Sizing up an antibody against a bacterial DUF427 protein

The target is a bacterial DUF427 domain-containing protein, or possibly one domain of it.

Target sequence: MSSPSRIERVEPGPGQESVWDYPRPPRVERSPATVEVRLDGRVIVRTRNAVRVLETSHPPVYYLPIDDVAPGTLVPVEGTTHCEFKGAASYFDVVSGDARIPRGAWTYPSPVRGYEELATRVAIYPSRMDACTVDGEAVQAQEGDFYGGWLTSGIVGPFKGAPGTWGW

Starting antibody Fv, numbered sequentially along each chain: VH: EVQLLESGGGLVQPGGSLRLSCAASGFTFSDHNMNWVRQAPGKGLEWVSSIYKSGSSTYYADSLKGRFTISRDNSKNTLYLQMNSLRAEDTAVYYCARKLGFPRFIWGQGTLVTVSS VL: QSVLTQPPSASGTPGQRVTISCTGTSSKKVSIPFVSWYQQLPGTAPKLLIYGSSSRPSGVPNRFSGSKSGTSASLAISGLRSEDFADYYCGTPDSSLTSVVFGGGTRLEIK

Structure prediction before any mutation:
Amino acid sequence: MSSPSRIERVEPGPGQESVWDYPRPPRVERSPATVEVRLDGRVIVRTRNAVRVLETSHPPVYYLPIDDVAPGTLVPVEGTTHCEFKGAASYFDVVSGDARIPRGAWTYPSPVRGYEELATRVAIYPSRMDACTVDGEAVQAQEGDFYGGWLTSGIVGPFKGAPGTWGW
Amino acid sequence: EVQLLESGGGLVQPGGSLRLSCAASGFTFSDHNMNWVRQAPGKGLEWVSSIYKSGSSTYYADSLKGRFTISRDNSKNTLYLQMNSLRAEDTAVYYCARKLGFPRFIWGQGTLVTVSS
Amino acid sequence: QSVLTQPPSASGTPGQRVTISCTGTSSKKVSIPFVSWYQQLPGTAPKLLIYGSSSRPSGVPNRFSGSKSGTSASLAISGLRSEDFADYYCGTPDSSLTSVVFGGGTRLEIK
Repeated sequence: MSSPSRIERVEPGPGQESVWDYPRPPRVERSPATVEVRLDGRVIVRTRNAVRVLETSHPPVYYLPIDDVAPGTLVPVEGTTHCEFKGAASYFDVVSGDARIPRGAWTYPSPVRGYEELATRVAIYPSRMDACTVDGEAVQAQEGDFYGGWLTSGIVGPFKGAPGTWGW
Repeated sequence: EVQLLESGGGLVQPGGSLRLSCAASGFTFSDHNMNWVRQAPGKGLEWVSSIYKSGSSTYYADSLKGRFTISRDNSKNTLYLQMNSLRAEDTAVYYCARKLGFPRFIWGQGTLVTVSS
Repeated sequence: QSVLTQPPSASGTPGQRVTISCTGTSSKKVSIPFVSWYQQLPGTAPKLLIYGSSSRPSGVPNRFSGSKSGTSASLAISGLRSEDFADYYCGTPDSSLTSVVFGGGTRLEIK
């Protein structure tokens, strides 16, 4: 039927972005948006100094300055993963009140050239938080849990992560 | 360019008090956690205290035993260290340091505190 | 609180390579991705050389390099110059990320 190489893009309206216009390798760009993350009844991050990582087929991943994270929230854990574009990722448990989210956040402490801004920032999995917002709009997590994309109404797909999207 | 300028050091007798200030410019001060680090003459670096960007949380080295208080005034872009009950072992250059994420410090020039009879 | 151990001194001749180690105690690991290195020239404030165990900030020459192996971090300086005479410190966050532990420092002498 439809093949993975034939993608029916959604036409972006005014103020919208298509993930199919994002580049590969990924691009990092500053975001002026107010970003907020909540866990266990608490705001664990609120910032206007985020960057977005933009990659073809994915909603943006937001990287938030570690200095904007509430103290005591991030607990370093062992283990790394490797991104062919960004380098080695290190992980944290995310702790707030009585909640502890295993490996709920990550960073690139020694990122590959071009991604230097990620070394002072962390990304989180929106699906594992109580809520994430961009300029007050609630974020829906990207399907496939692995990717950590932040889906808002300004972002149009189709998106990688659903069944049948391998290779996108 | 980022600038951190410490002041308020000087000679003080044991048991005395001093208040250090650090004037910050060239960055949005209220976005950054701030630290004091000291260095006794001929010795290594010793972390003293840190303060969250909002001022809501403060942390101290155990060796201070409640004698020092870190604070900040984000409207004046200024970091403070109130030092009480000073001892000879507190003699050091005191550095103001801006934290950039995972311990990436950008340092001021330091101010000398000498505690001596 | 972890102890970070550095050799108290190192030496080399102009043009050579030297390596300075930074090691946590056996019961506590240095958090390798988060080690930073600082150079302190005589009479001056410390200056950041390396962050994230291996990244150089803009303006730091590439003859300064950081690396990691097991529970240790290393600063390597190649092509030694007389101006590299300084004290070198490693730093790492504690496990709560609220404080910083520094190594005892290494005095590098250039012969």

Every structure and binding change here comes from a computational model, and none has been observed experimentally.

Q: The first round changes light-chain Pro33 to Leu in CDR-L1, where the proline rests against target Pro109. How does leucine compare?

A: It is predicted to be highly damaging, and the starting design remains the incumbent. The model cannot settle on a binding pose. Both residues are nonpolar, so leucine's longer, branched shape may be the trouble.

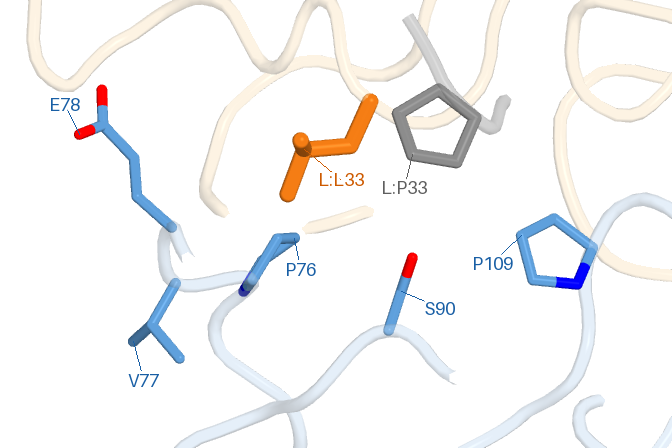
Light-chain Pro33 to Leu near target Ser90 and Pro109, with the old side chain gray, the new one orange and target residues blue. Each close-up shows one of several predicted models, with close polar atoms joined by dashes; a bond that most other predictions lack is treated as absent in the text.

Q: Heavy-chain Lys99, in CDR-H3, forms a salt bridge with target Asp67. What follows from changing Lys99 to Asp?

A: This is expected to hurt badly, so lysine stays. No reliable pose emerges, probably because an attraction between opposite charges gives way to repulsion between two carboxylates.

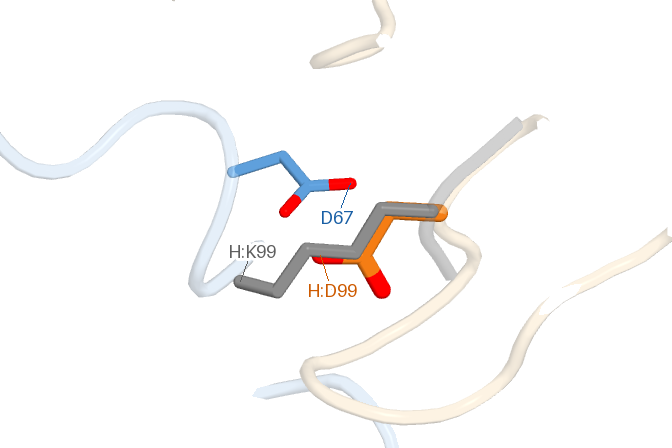
Heavy-chain Lys99 to Asp beside target Asp67, with the variant laid onto the earlier design's pose.

Q: What about light-chain Ser55 to Thr? This CDR-L2 serine grazes target Pro109, Ser110 and Pro111.

A: The change is predicted to be very damaging and is dropped. Threonine brushes the same residues, plus target Glu116. Its extra methyl group may be awkward beside this loop, but such faint contacts do not explain so large a loss.

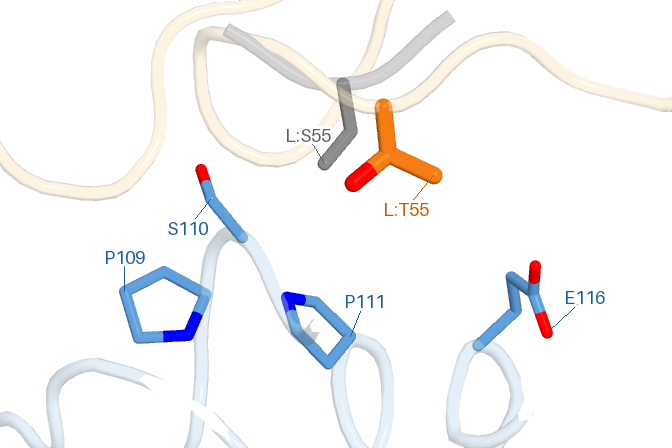
Light-chain Ser55 to Thr near target Pro109, Ser110, Pro111 and Glu116.

Q: In CDR-H2, heavy-chain Lys53 lies against target Asp68 and makes a salt bridge with it. What does Lys53 to Leu do?

A: It is expected to hurt severely, and the incumbent stands. The antibody's placement becomes uncertain. Leucine offers a hydrocarbon surface but no charge, which likely leaves the aspartate without a partner.

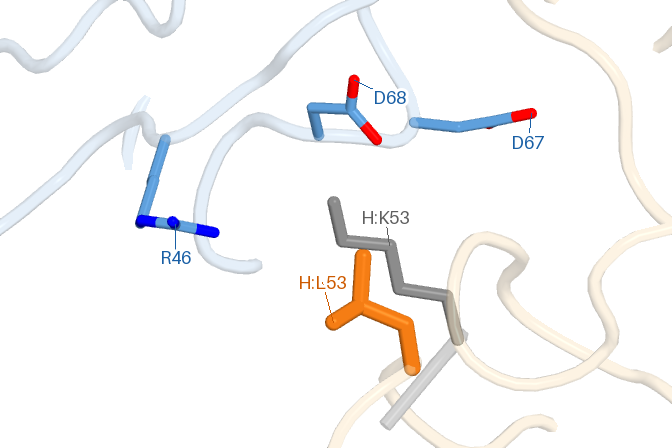
Heavy-chain Lys53 to Leu near target Arg46, Asp67 and Asp68.

Q: And heavy-chain Lys53 to Tyr, at that same contact with target Asp68?

A: Tyrosine is also predicted to be highly damaging and is set aside. Again there is no dependable pose. A hydroxyl can hydrogen bond to a carboxylate, but the two substitutions together suggest that this site calls for a positive charge.

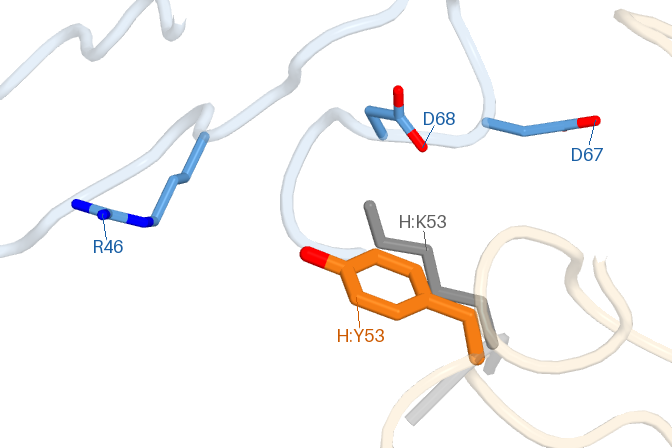
Heavy-chain Lys53 to Tyr near target Arg46, Asp67 and Asp68.

Q: This round pairs light-chain Ser53 to Ala in CDR-L2 with light-chain Ser96 to Thr in CDR-L3. The serines skim target Ser110 and Leu74, respectively. How does the pair fare?

A: It is predicted to be advantageous, and both changes enter the new incumbent. Neither new residue holds a consistent contact with the target. Elsewhere, heavy-chain Tyr52 now leans on target Asp67 and gains hydrogen bonds to the backbone of Asp67 and Val69. Heavy-chain Gly101 loses its backbone hydrogen bond to target Asp67, while heavy-chain Arg104 and light-chain Tyr51 ease away from target Thr120 and Ala119, respectively. The benefit may come from a small shift in how the antibody sits, and it cannot be assigned to either change alone.

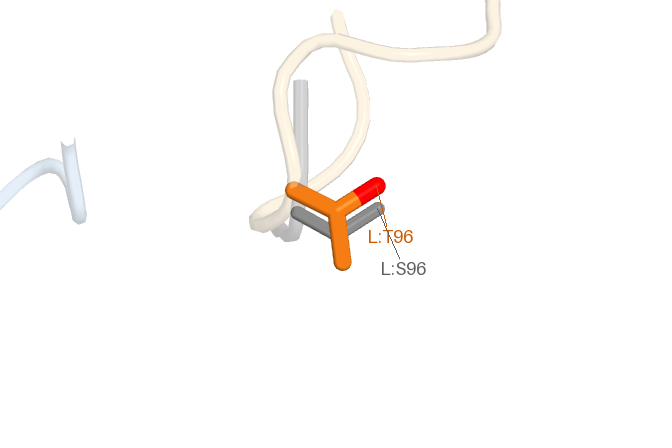
Light-chain Ser96 to Thr, with no target residue close enough to be drawn.

Q: In this incumbent, light-chain Pro33 only brushes target Ser90 and Pro109. What does Pro33 to Leu do here?

A: Once more it is expected to hurt badly, so proline stays. Leucine makes the same faint contacts, but neighboring light-chain Phe34 loses its packing against target Ser90, and heavy-chain Tyr52 loses its hydrogen bond to target Val69. The bulkier residue may be nudging the interface out of position.

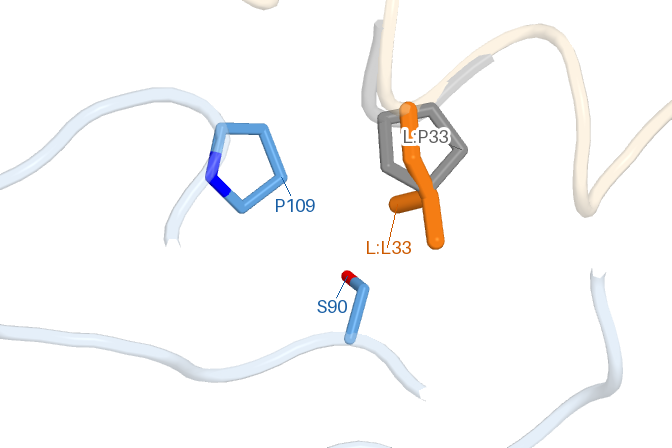
Light-chain Pro33 to Leu beside target Ser90 and Pro109.

Q: Light-chain Ser95, in CDR-L3, sits at the edge of target Leu74, Val75 and Pro76, in light contact with each. What comes of Ser95 to Leu?

A: Leucine is predicted to be tolerated, with about the same result as the incumbent, and is not carried forward. It settles against target Pro76. That nonpolar pairing makes chemical sense, but it may be too peripheral to matter much.

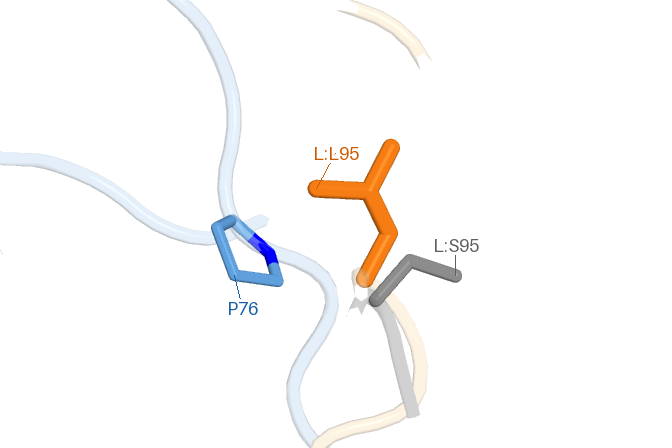
Light-chain Ser95 to Leu beside target Pro76.

Q: What happens with light-chain Tyr51 to Lys and light-chain Ser55 to Gln together? The framework tyrosine grazes target Pro109, Glu116 and Ala119. The serine now sits against target Ser110, with hydrogen bonds that include a backbone one.

A: The combination is predicted to be severely damaging, and neither change is kept. The model finds no trustworthy pose. Glutamine may be too long for serine's close hydrogen bonds, which would fit the earlier trouble with the larger threonine, but the loss of the aromatic ring could matter too.

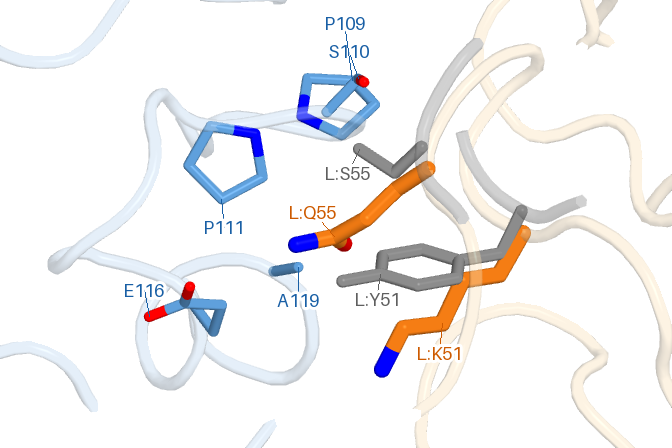
Light-chain Tyr51 to Lys and Ser55 to Gln near target Pro109, Ser110, Pro111, Glu116 and Ala119.

Q: Heavy-chain Asn33, in CDR-H1, rests on target Asp67, and heavy-chain Gly101, in CDR-H3, skims target Ile66, Asp67 and Thr120. How do Asn33 to Arg and Gly101 to Asn work together?

A: They are expected to hurt greatly, and the incumbent holds. No convincing pose is found. Arginine complements an aspartate in principle, but target Asp67 already has heavy-chain Lys99 as a partner, and both changes add bulk nearby. Crowding is plausible, though either change could be responsible.

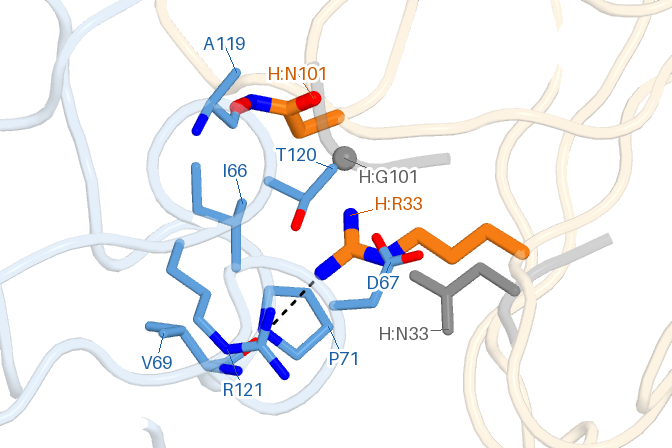
Heavy-chain Asn33 to Arg and Gly101 to Asn near target Ile66, Asp67 and Thr120.

Q: Light-chain Ser31, in CDR-L1, makes glancing contact with target Pro76. What is the effect of Ser31 to Asp?

A: It is predicted to be very damaging and is discarded. The aspartate still just reaches target Pro76. Heavy-chain Asp31 gains a hydrogen bond to target Asn49, but heavy-chain Tyr52 loses its packing and hydrogen bond with target Asp67, and light-chain Phe34 slips off target Ser90. The added charge may shift the pose, although the local contact does not show why.

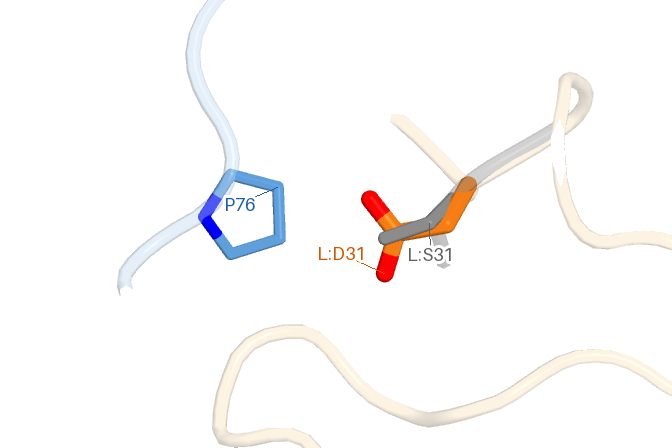
Light-chain Ser31 to Asp beside target Pro76.

Q: This round combines heavy-chain Tyr52 to Ile with light-chain Gly52 to Glu. The CDR-H2 tyrosine lies against target Asp67 and Pro71 and hydrogen bonds to the backbone of Asp67 and Val69. The CDR-L2 glycine skirts target Pro109 and Ser110. What results?

A: The pair is expected to hurt severely, so both original residues stay. The model cannot place the antibody reliably. Isoleucine lacks tyrosine's hydroxyl and flat ring, while glutamate puts a charged side chain where there was none. Either could account for the loss.

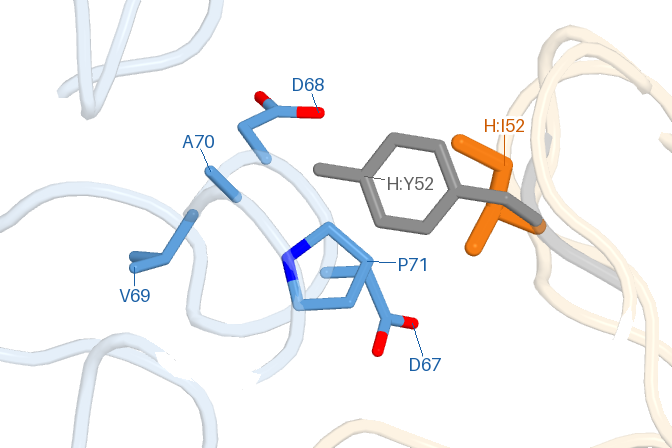
Heavy-chain Tyr52 to Ile near target Asp67, Asp68, Val69, Ala70 and Pro71.

Q: Light-chain Phe34, in CDR-L1, spreads across target Ser90, Phe92, Thr107 and Pro109. What does Phe34 to Ser do?

A: Serine is predicted to be highly damaging, and phenylalanine remains. The pose is no longer well defined. A small polar side chain probably cannot cover the patch that the ring occupies.

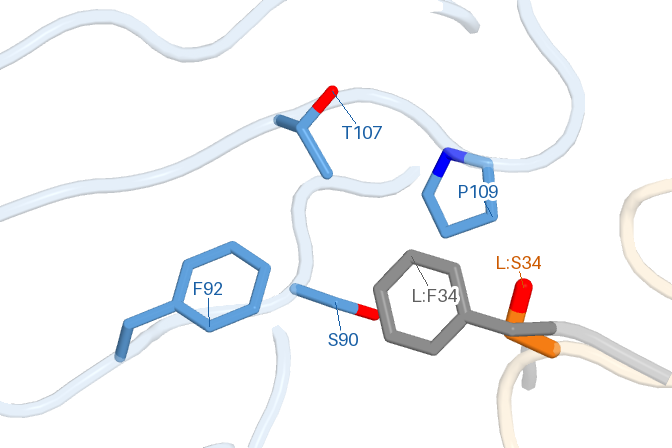
Light-chain Phe34 to Ser near target Ser90, Phe92, Thr107 and Pro109, with the variant laid onto the earlier design's pose.

Q: Heavy-chain Arg104, in CDR-H3, lightly touches target Ala119 and Thr120. How does Arg104 to Gln fare?

A: It is expected to help, and it joins the incumbent. Glutamine only brushes target Thr120, but heavy-chain Leu100 now packs against that residue, while heavy-chain Tyr52 gives up its packing on target Asp67. Arginine had no salt bridge with the target, so a shorter, neutral side chain may cost little and let the loop settle closer.

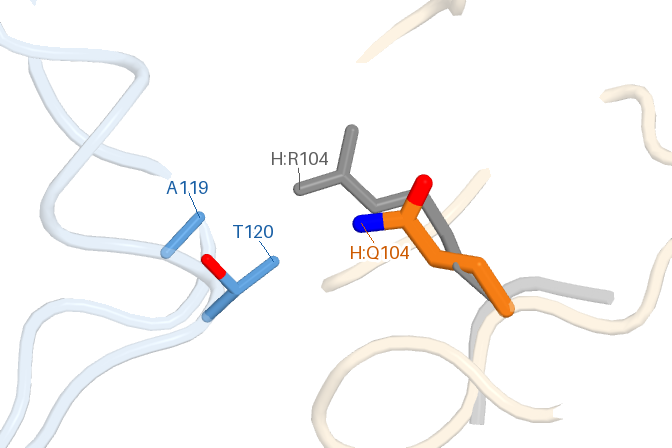
Heavy-chain Arg104 to Gln near target Ala119 and Thr120.

Q: What about heavy-chain Lys99 to Arg with light-chain Phe34 to Leu? The lysine pairs with target Asp67, and the phenylalanine covers target Ser90, Phe92, Thr107 and Pro109.

A: Together they are predicted to be damaging, and the incumbent is unchanged. Arginine keeps the positive charge but loses the salt bridge, only grazing target Asp67. Leucine retains packing against target Pro109 alone. Shape seems to matter along with charge and hydrophobicity, though the two changes' shares cannot be separated.

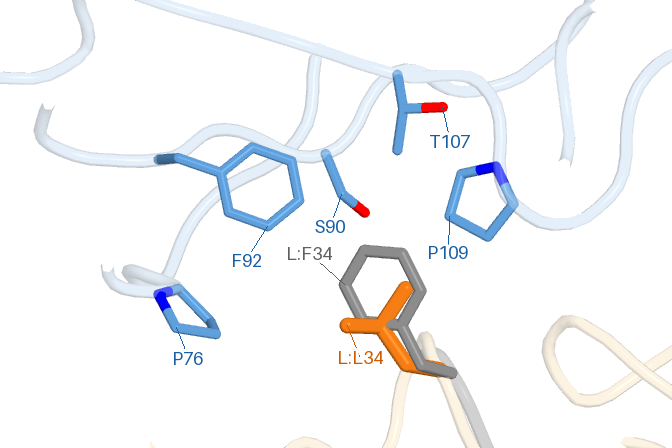
Light-chain Phe34 to Leu near target Pro76, Ser90, Phe92, Thr107 and Pro109.

Q: Heavy-chain Ser57, in CDR-H2, skims target Pro71, and light-chain Pro33 skims target Ser90 and Pro109. What follows from Ser57 to Trp together with Pro33 to Ser?

A: The pair is predicted to be tolerated, roughly matching the incumbent, and is not adopted. Tryptophan lies against target Pro71, serine keeps proline's faint contacts, and light-chain Phe34 loses its packing on target Ser90. A gain and a loss may cancel, or light-chain position 33 may simply accept a small residue more readily than leucine.

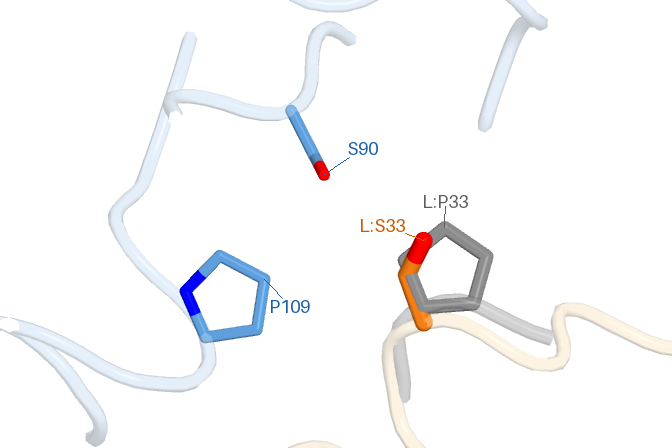
Light-chain Pro33 to Ser beside target Ser90 and Pro109.

The best design overall carries light-chain Ser53 to Ala, light-chain Ser96 to Thr and heavy-chain Arg104 to Gln. It is predicted to bind far better than the starting antibody, and the model is confident of its interface.

Final sequence: VH: EVQLLESGGGLVQPGGSLRLSCAASGFTFSDHNMNWVRQAPGKGLEWVSSIYKSGSSTYYADSLKGRFTISRDNSKNTLYLQMNSLRAEDTAVYYCARKLGFPQFIWGQGTLVTVSS VL: QSVLTQPPSASGTPGQRVTISCTGTSSKKVSIPFVSWYQQLPGTAPKLLIYGASSRPSGVPNRFSGSKSGTSASLAISGLRSEDFADYYCGTPDSTLTSVVFGGGTRLEIK

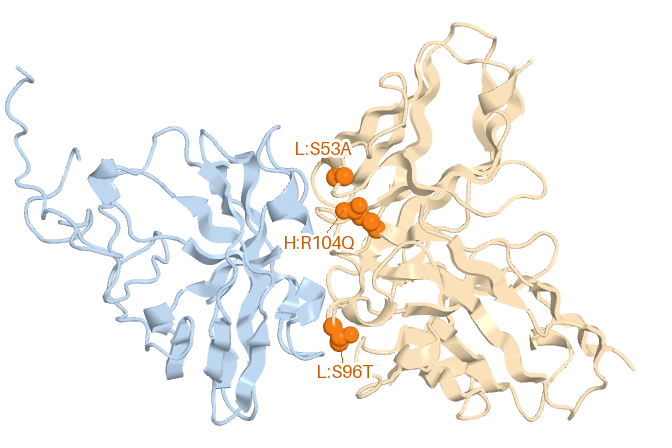
The whole final complex, with the target pale blue, the antibody pale orange and side chains that differ from the start as orange spheres.

For this target, the predictions favor lysines at heavy-chain positions 99 and 53, paired with target Asp67 and Asp68. They also favor aromatic rings over the patch around target Phe92 and Thr107. Light-chain Phe34 covers it from Ser90 to Pro109, while heavy-chain Phe102, never varied here, extends to target Ile66, Ala119, Thr120 and Val122.

Around that core, heavy-chain Tyr52 and Tyr59 meet target Pro71, with Tyr52 also hydrogen bonding to the backbone of target Asp67. Light-chain Leu97 supplies nonpolar contact with target Leu74, Pro76 and Phe92, and light-chain Tyr51 rests on target Ala119. Target Ser110 appears to suit small hydrogen-bonding partners, here light-chain Ser54 and Ser55. Near target Thr120, the predictions prefer neutral glutamine to arginine at heavy-chain position 104, with heavy-chain Leu100 doing the packing.

They argue against removing either lysine's charge, shrinking light-chain Phe34, adding bulk at light-chain positions 33 and 55, or placing aspartate at light-chain position 31. Extra nonpolar contact with target Pro71 or Pro76 brings no clear predicted gain. The favored changes are modest ones at lightly touching positions, with the salt bridges and aromatic core left intact.